# Mutating a minibinder against a bacterial ATP-binding protein

The target is a bacterial ATP-binding protein, or possibly one domain of it.

Target sequence: MPEIKSTAKIEHLQRLIEFVAGHAEKAGFNVKRINEIELAAEEALVNIFKYAYPGIDGDVVLDCRSENEVGFILEISDNGAPFNILEVPDPDVTAAISDREIGGLGVFFIKKMADEARYRRKGNYNILTLIFRKE

Its site combines a hydrophobic surface (including P91, V93, I102, L105, F108 and F109) with charged residues such as K32, E36, E42, E43 and K112. The starting design, a 75-residue minibinder, faced it mainly through helices 1 and 2.

Starting sequence: MITFEEARVMLLYLRDSDLSQARKQRYVEALVNLLERVSFPLAEADELMALIREVLGPNADAYFVDRRTGKVRQR

Structure prediction before any mutation:
Amino acid sequence: MPEIKSTAKIEHLQRLIEFVAGHAEKAGFNVKRINEIELAAEEALVNIFKYAYPGIDGDVVLDCRSENEVGFILEISDNGAPFNILEVPDPDVTAAISDREIGGLGVFFIKKMADEARYRRKGNYNILTLIFRKE
Amino acid sequence: MITFEEARVMLLYLRDSDLSQARKQRYVEALVNLLERVSFPLAEADELMALIREVLGPNADAYFVDRRTGKVRQR
């Protein structure tokens, strides 16, 4: 089961995304779908770096696998503060612009691009699971 | 499927944000991938296209309204 572990820092983001994209390619996803997987993974990681580790260093683990009948499964784990990215509200016109975080925009795209998104807290770990089907 | 109001809200947020132009462009590209799947009344498609232009400036020339289908598409 392929995985990559990294410190939760923006300087490692490209390497983490390349790992995910490489495995989606091996699983037979086309370029358009891989780009959607990449954007969703990037938005998830940026939010985790910001909210799971506020002002401190920590780690993140990405696990990629492909399962027949399910699709491409991306699991992102961190041992930071409890943070359910999926509870971030979608942006709407009723919110003041100063109150809208960019994270809400990214979460919107995660939810629209992933076919399934799940969160669980297991012990000291946040675990985000994103599932992408081929078109 | 993305709705007109969802797309409108996203574009207004991007227009008013301090995001870099490169980041705005990535978000608009992702948004248009969603929009290409939906036909809108031409007035709504035109409004979304106008907002894309406000967000991206000249880079919005990569996008257009397909008048036959009411879809916002990439060239």

Every structure and binding effect described here was computed, not measured. Mutations are in the binder, and each mutant was compared with the reference, the best design up to that point.

## I2V/E29K

The binder with I2V/E29K was predicted to outbind the starting design and became the reference. V2 kept isoleucine's contact with target F108 and added one with target K112. Position 29, in helix 2, made no lasting contact with either charge, so its contribution is unclear.

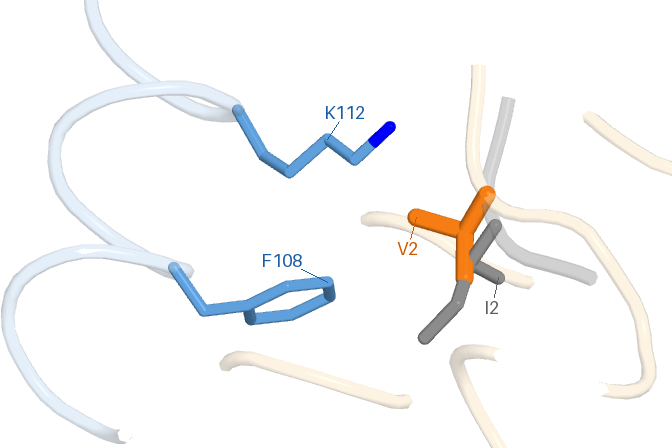
I2V near target F108 and K112, with the old side chain gray, the new one orange and target residues blue. Each close-up shows one of several predicted models, with close polar atoms joined by dashes; some don't hold up in repeat predictions, and the text doesn't count them.

## R23E/R26F/Y27L/R37S

The binder bearing R23E/R26F/Y27L/R37S fell far below the reference in predicted binding and could not be placed reliably. These helix 2 arginines had formed salt bridges with target E36, E42 and E43, while Y27 had hydrogen-bonded to target E43. Removing these attractions and adding a negative charge probably suited the acidic patch poorly.

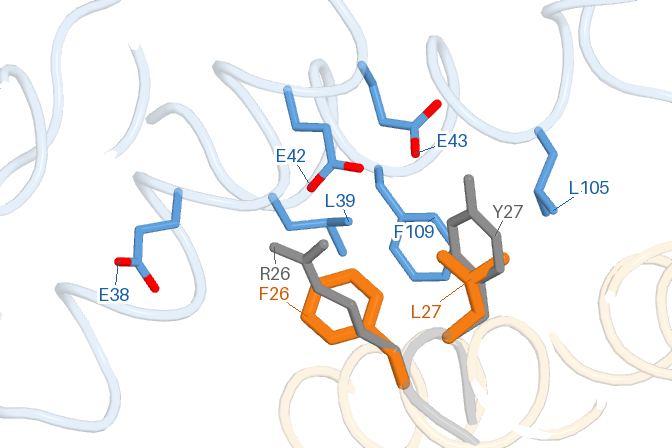
Y27L and R26F, overlaid on the earlier pose, near target E42, E43, L105 and F109.

## R23Q/R26K

Predicted affinity improved with R23Q/R26K, which was carried forward. Q23 gave up its salt bridges to target E42 and E43, but K26 reached both, whereas R26 had reached only E42. One well-placed positive charge may be enough here.

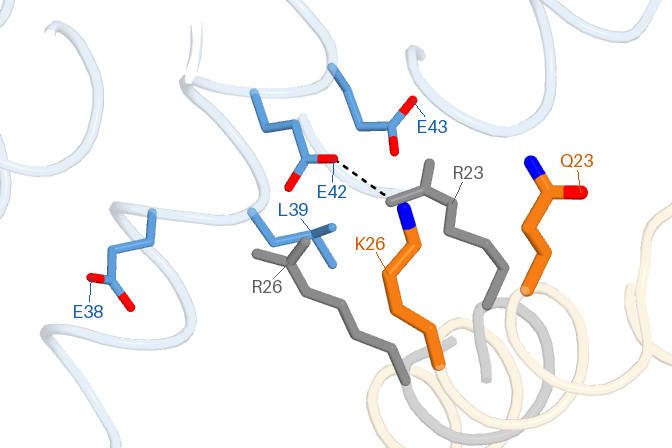
R26K and R23Q near target E42 and E43.

## V2I/Y13D/A22F/K26R

With V2I/Y13D/A22F/K26R, the modelled grip on the target was much weaker. In helix 1, Y13 had rested against target P91, E101 and L105 and hydrogen-bonded to the backbone of E101 and I102. Aspartate traded all this for a salt bridge with target R100, probably a poor exchange on a largely nonpolar surface. R26 also lost target E43, I2 only grazed target F108, and F22 found no steady partner.

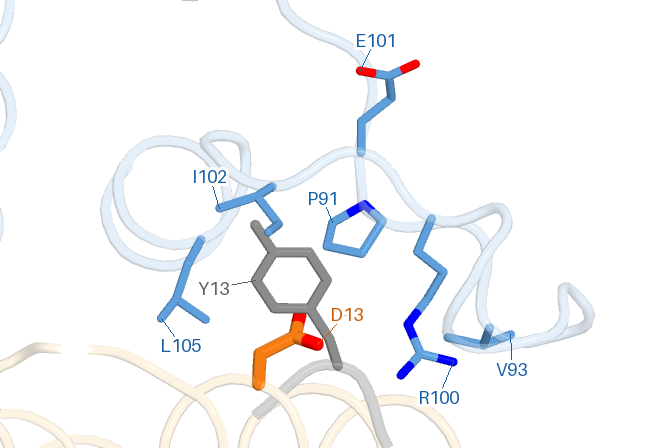
Y13D near target P91, R100, E101, I102 and L105.

## M1G/A50E

The binder with M1G/A50E was predicted to match the reference, which stayed in place. Residue 1 hydrogen-bonded to target K112 through its backbone, which glycine did too. Position 50, in helix 3, had no steady target contact before or after.

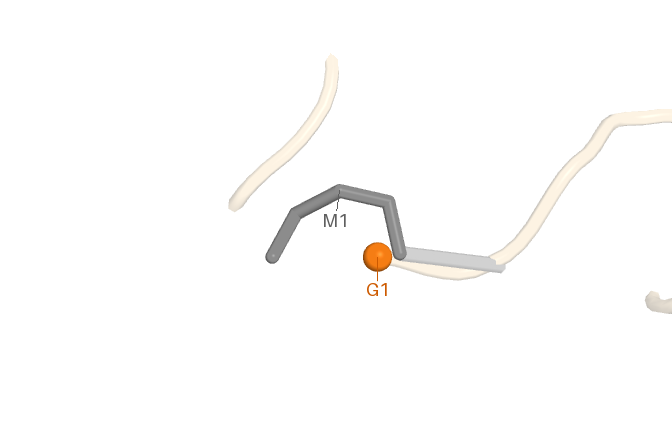
M1G, with no target residue close enough to draw.

## Y27M/A30Q/L31V/E36Q

The binder bearing Y27M/A30Q/L31V/E36Q badly underperformed the reference in prediction, leaving its position uncertain. Binder Y27, A30 and L31 had all touched target F109, and binder E36 had paired with target K32. Reshaping that nonpolar cluster while losing the tyrosine hydroxyl and a salt bridge could explain the drop.

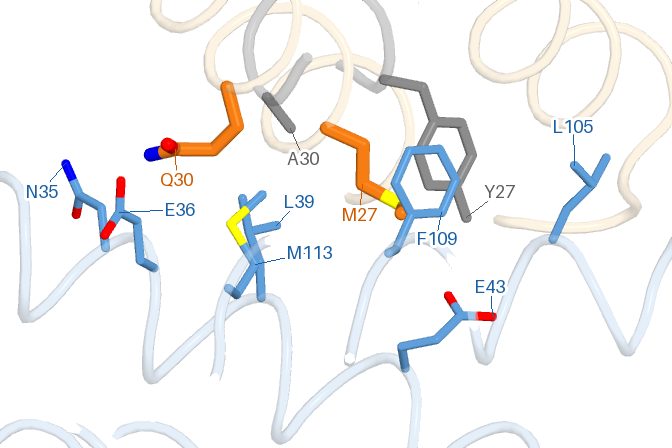
Y27M and A30Q near target L39, E43, L105 and F109.

## Y13L/K26R/E36T/R37Q

Computed affinity declined sharply with Y13L/K26R/E36T/R37Q. L13 lost tyrosine's hydrogen bonds and settled against target P91, V93 and I97, and binder V2 lost its contacts. Helix 2 gave up salt bridges from position 26 to target E43, 36 to target K32, and 37 to target E36. These four mutations could not be judged separately.

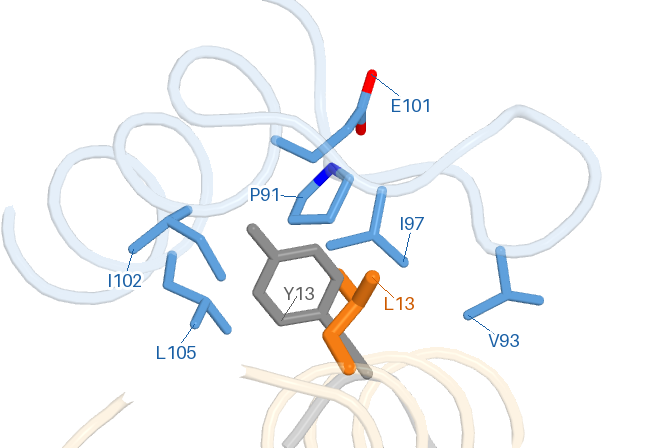
Y13L near target P91, V93, I97 and E101.

## Y13R/Y27Q

With Y13R/Y27Q, the binder was expected to hold the target far less well, and no dependable binding mode emerged. Both tyrosines had combined hydrogen bonding with nonpolar contact, including with target L105. Flexible, polar replacements presumably covered that surface poorly.

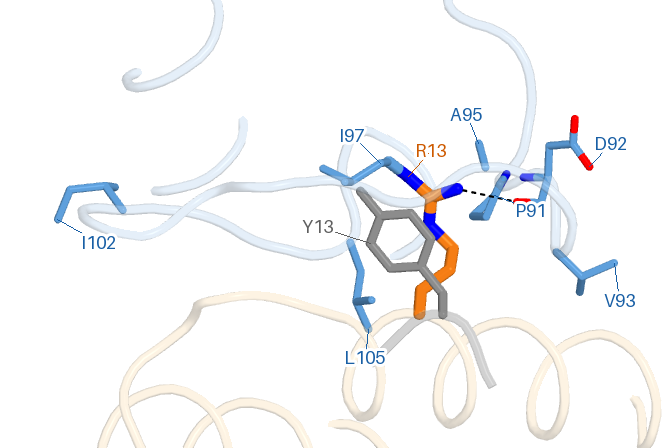
Y13R near target P91, V93, I97, I102 and L105.

## V9T/Y13L/A30G/L35M

The binder with V9T/Y13L/A30G/L35M was predicted to bind better and became the reference. L13 again met target P91, V93 and I97, a nonpolar patch suited to leucine. T9 stayed against target V93, G30 merely brushed target L39, F109 and M113, and position 35 still had no steady partner. Binder V2 lost its contacts, but L19 gained target I102, K26 lay against target E42, and Y27 gained target L39.

Y13L thus appeared in both a predicted loss and a predicted gain. That points to the helix 2 changes as the likelier cause of the earlier loss, without showing that L13 caused this gain.

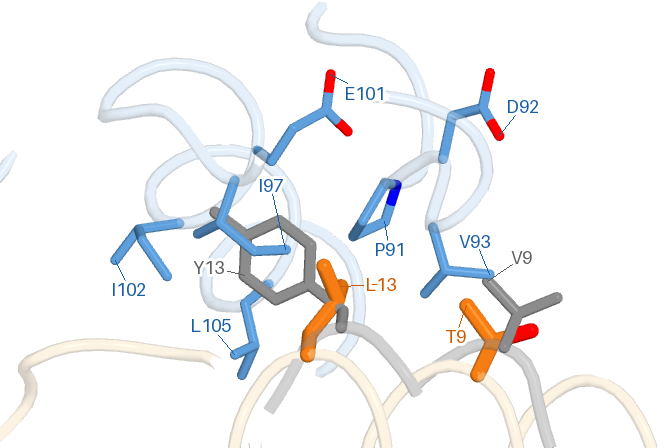
Y13L and V9T near target P91, V93 and I97.

## V2F/E6Y/N33Y/R37Y

The binder bearing V2F/E6Y/N33Y/R37Y was predicted to perform far worse, with no trustworthy placement. Binder E6 had paired with target K112, N33 had hydrogen-bonded through its backbone to target K32, and R37 had paired with target E36 and E135. Aromatic rings cannot replace those salt bridges, and their bulk may have crowded the interface.

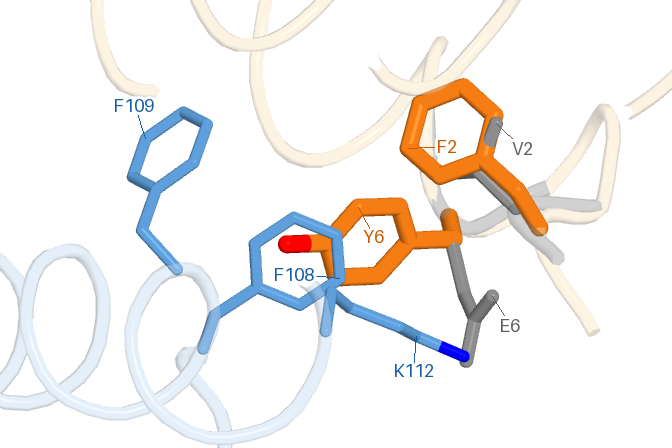
E6Y and V2F, overlaid on the earlier pose, near target F108, F109 and K112.

## L14Y/L19Q/L31V/L34D

Predicted affinity dropped steeply with L14Y/L19Q/L31V/L34D, and the complex could not be modelled with confidence. Binder L14 had touched target L105, L19 target I102, and L31 target F109, while L34 had nestled among target F108, F109, K112 and M113. Changing their shapes and polarity, including placing a charge beside the phenylalanines, likely disrupted the hydrophobic center.

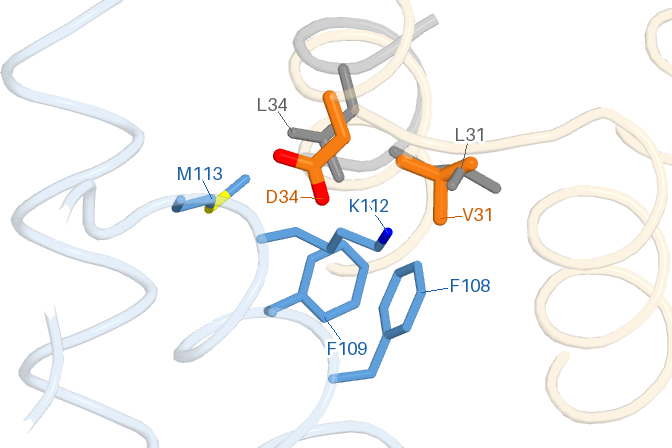
L34D and L31V, overlaid on the earlier pose, near target F108, F109, K112 and M113.

## D18P/V55T

With D18P/V55T, the modelled grip was about the same, and neither mutation was kept. In the loop, P18 gained contact with target I102 as L19 lost it, perhaps an even trade. Binder K26 and L34 each lost some packing, and position 55 in helix 3 remained without a steady contact.

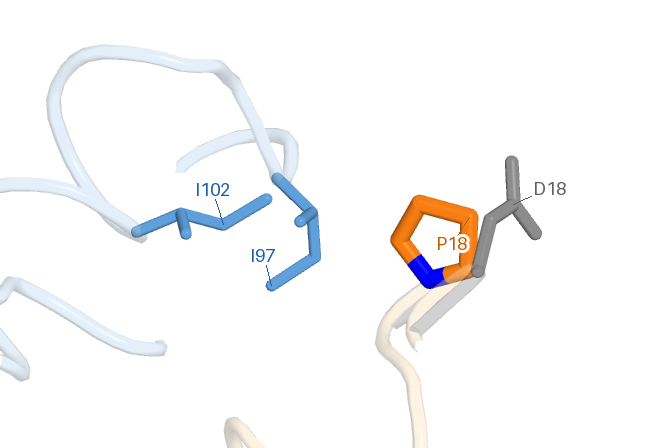
D18P near target I97 and I102.

## M1G/E44Q

The binder with M1G/E44Q was predicted to equal the reference and was not adopted. G1 preserved the backbone hydrogen bond to target K112, and position 44 in helix 3 had no lasting partner either way. Binder L34 slipped off target F108 at no evident cost.

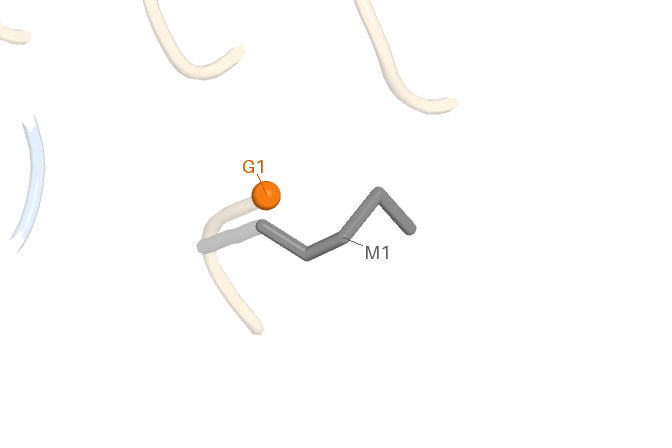
M1G, with no target residue within drawing range.

## M1G/A50E on the updated reference

The binder bearing M1G/A50E again performed like the reference in prediction and was set aside. The backbone bond to target K112 persisted and E50 made no steady contact, suggesting that neither side chain mattered much.

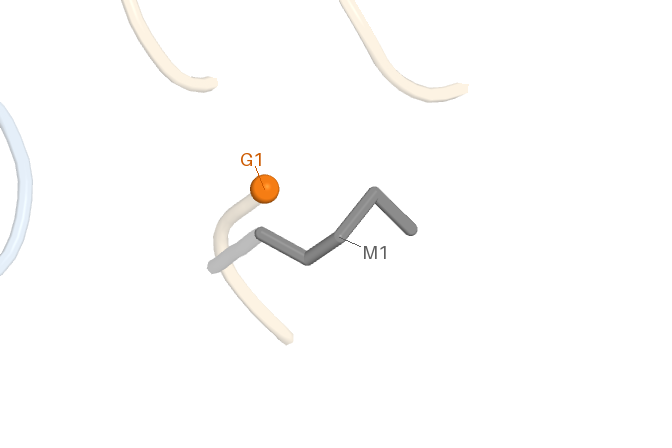
M1G, shown without target residues because none is near enough.

## E6L/K26L

Computed affinity fell greatly with E6L/K26L, and the binder's placement became unreliable. Leucine could offer nonpolar contact, but could not replace the salt bridges from E6 to target K112 or from K26 to target E42 and E43. At least one of these charges probably mattered.

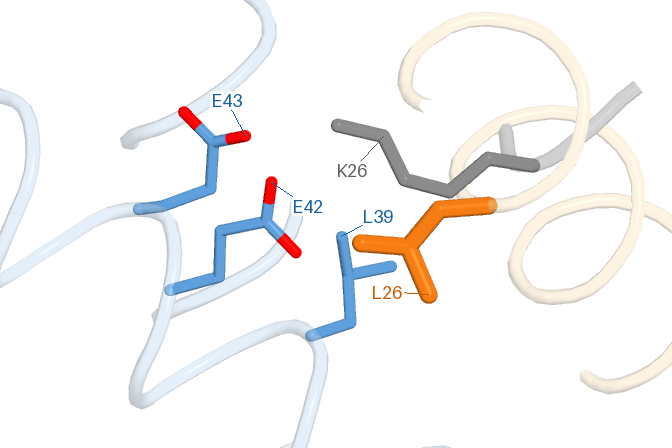
K26L near target L39, E42 and E43.

## L13G/L14V/N33E/L34K

With L13G/L14V/N33E/L34K, the predicted grip was far weaker, and no convincing complex formed. Shrinking L13 and L14 removed bulk that had met target P91, V93, I97 and L105. In the reference arrangement, K34 would sit by target K112 and E33 by target E36, so like-charge repulsion may have added to the damage.

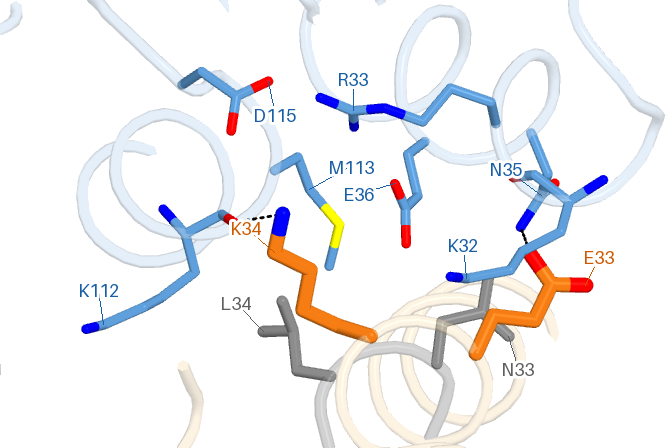
L34K and N33E near target K32, E36, K112 and M113.

## M10L/L12M/Y27I/K29A

The binder with M10L/L12M/Y27I/K29A was predicted to underperform the reference by a wide margin. I27 kept target F109 and gained I102, but lost L39, L105 and the hydrogen bond to E43. Neighboring K26 also lost its salt bridge to target E43, suggesting that tyrosine helped seat helix 2. L10 lost target P91 and M12 lost target V93, while position 29 still only skimmed target N35.

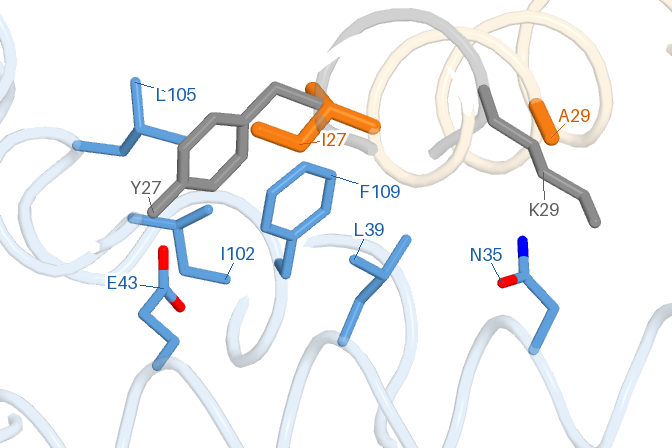
Y27I and K29A near target N35, L39, E43, I102, L105 and F109.

## The final design

The best design carried I2V/V9T/Y13L/R23Q/R26K/E29K/A30G/L35M. It was predicted to bind far better than the start, through a confidently modelled interface.

Final sequence: MVTFEEARTMLLLLRDSDLSQAQKQKYVKGLVNLMERVSFPLAEADELMALIREVLGPNADAYFVDRRTGKVRQR

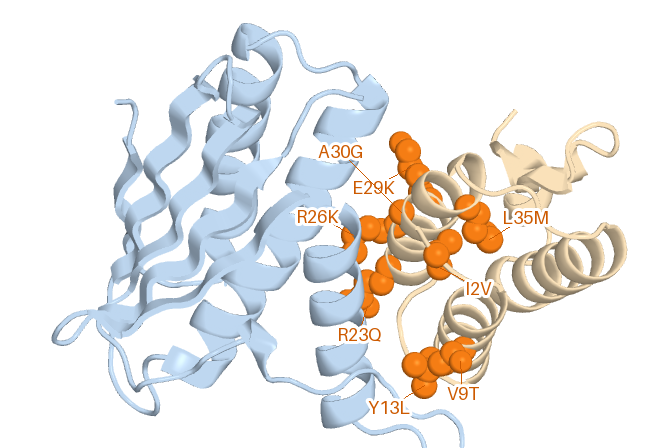
The final complex, with the target pale blue, the binder pale orange and side chains that differ from the start as orange spheres.

## What this target wants from a binder

The predictions favor a hydrophobic center: binder M10, L12 and L13 against the target's P91/V93/I97 loop, L14 and L19 against target L105 and I102, and L31 and L34 around target F109. They also favor tyrosine at binder position 27, offering a ring for nonpolar contact and a hydroxyl for target E43. Every mutant that replaced it fared far worse, though always alongside other mutations.

Around that center, they favor complementary charges: binder E6 for target K112, K26 for target E42 and E43, E36 for target K32, and R37 for target E36 and E135. The binder's first side chain and the helix 3 positions tested appeared tolerant. The predictions argue against putting charges into the hydrophobic center, shrinking its leucines, or trading the salt bridges of these charged residues for neutral side chains.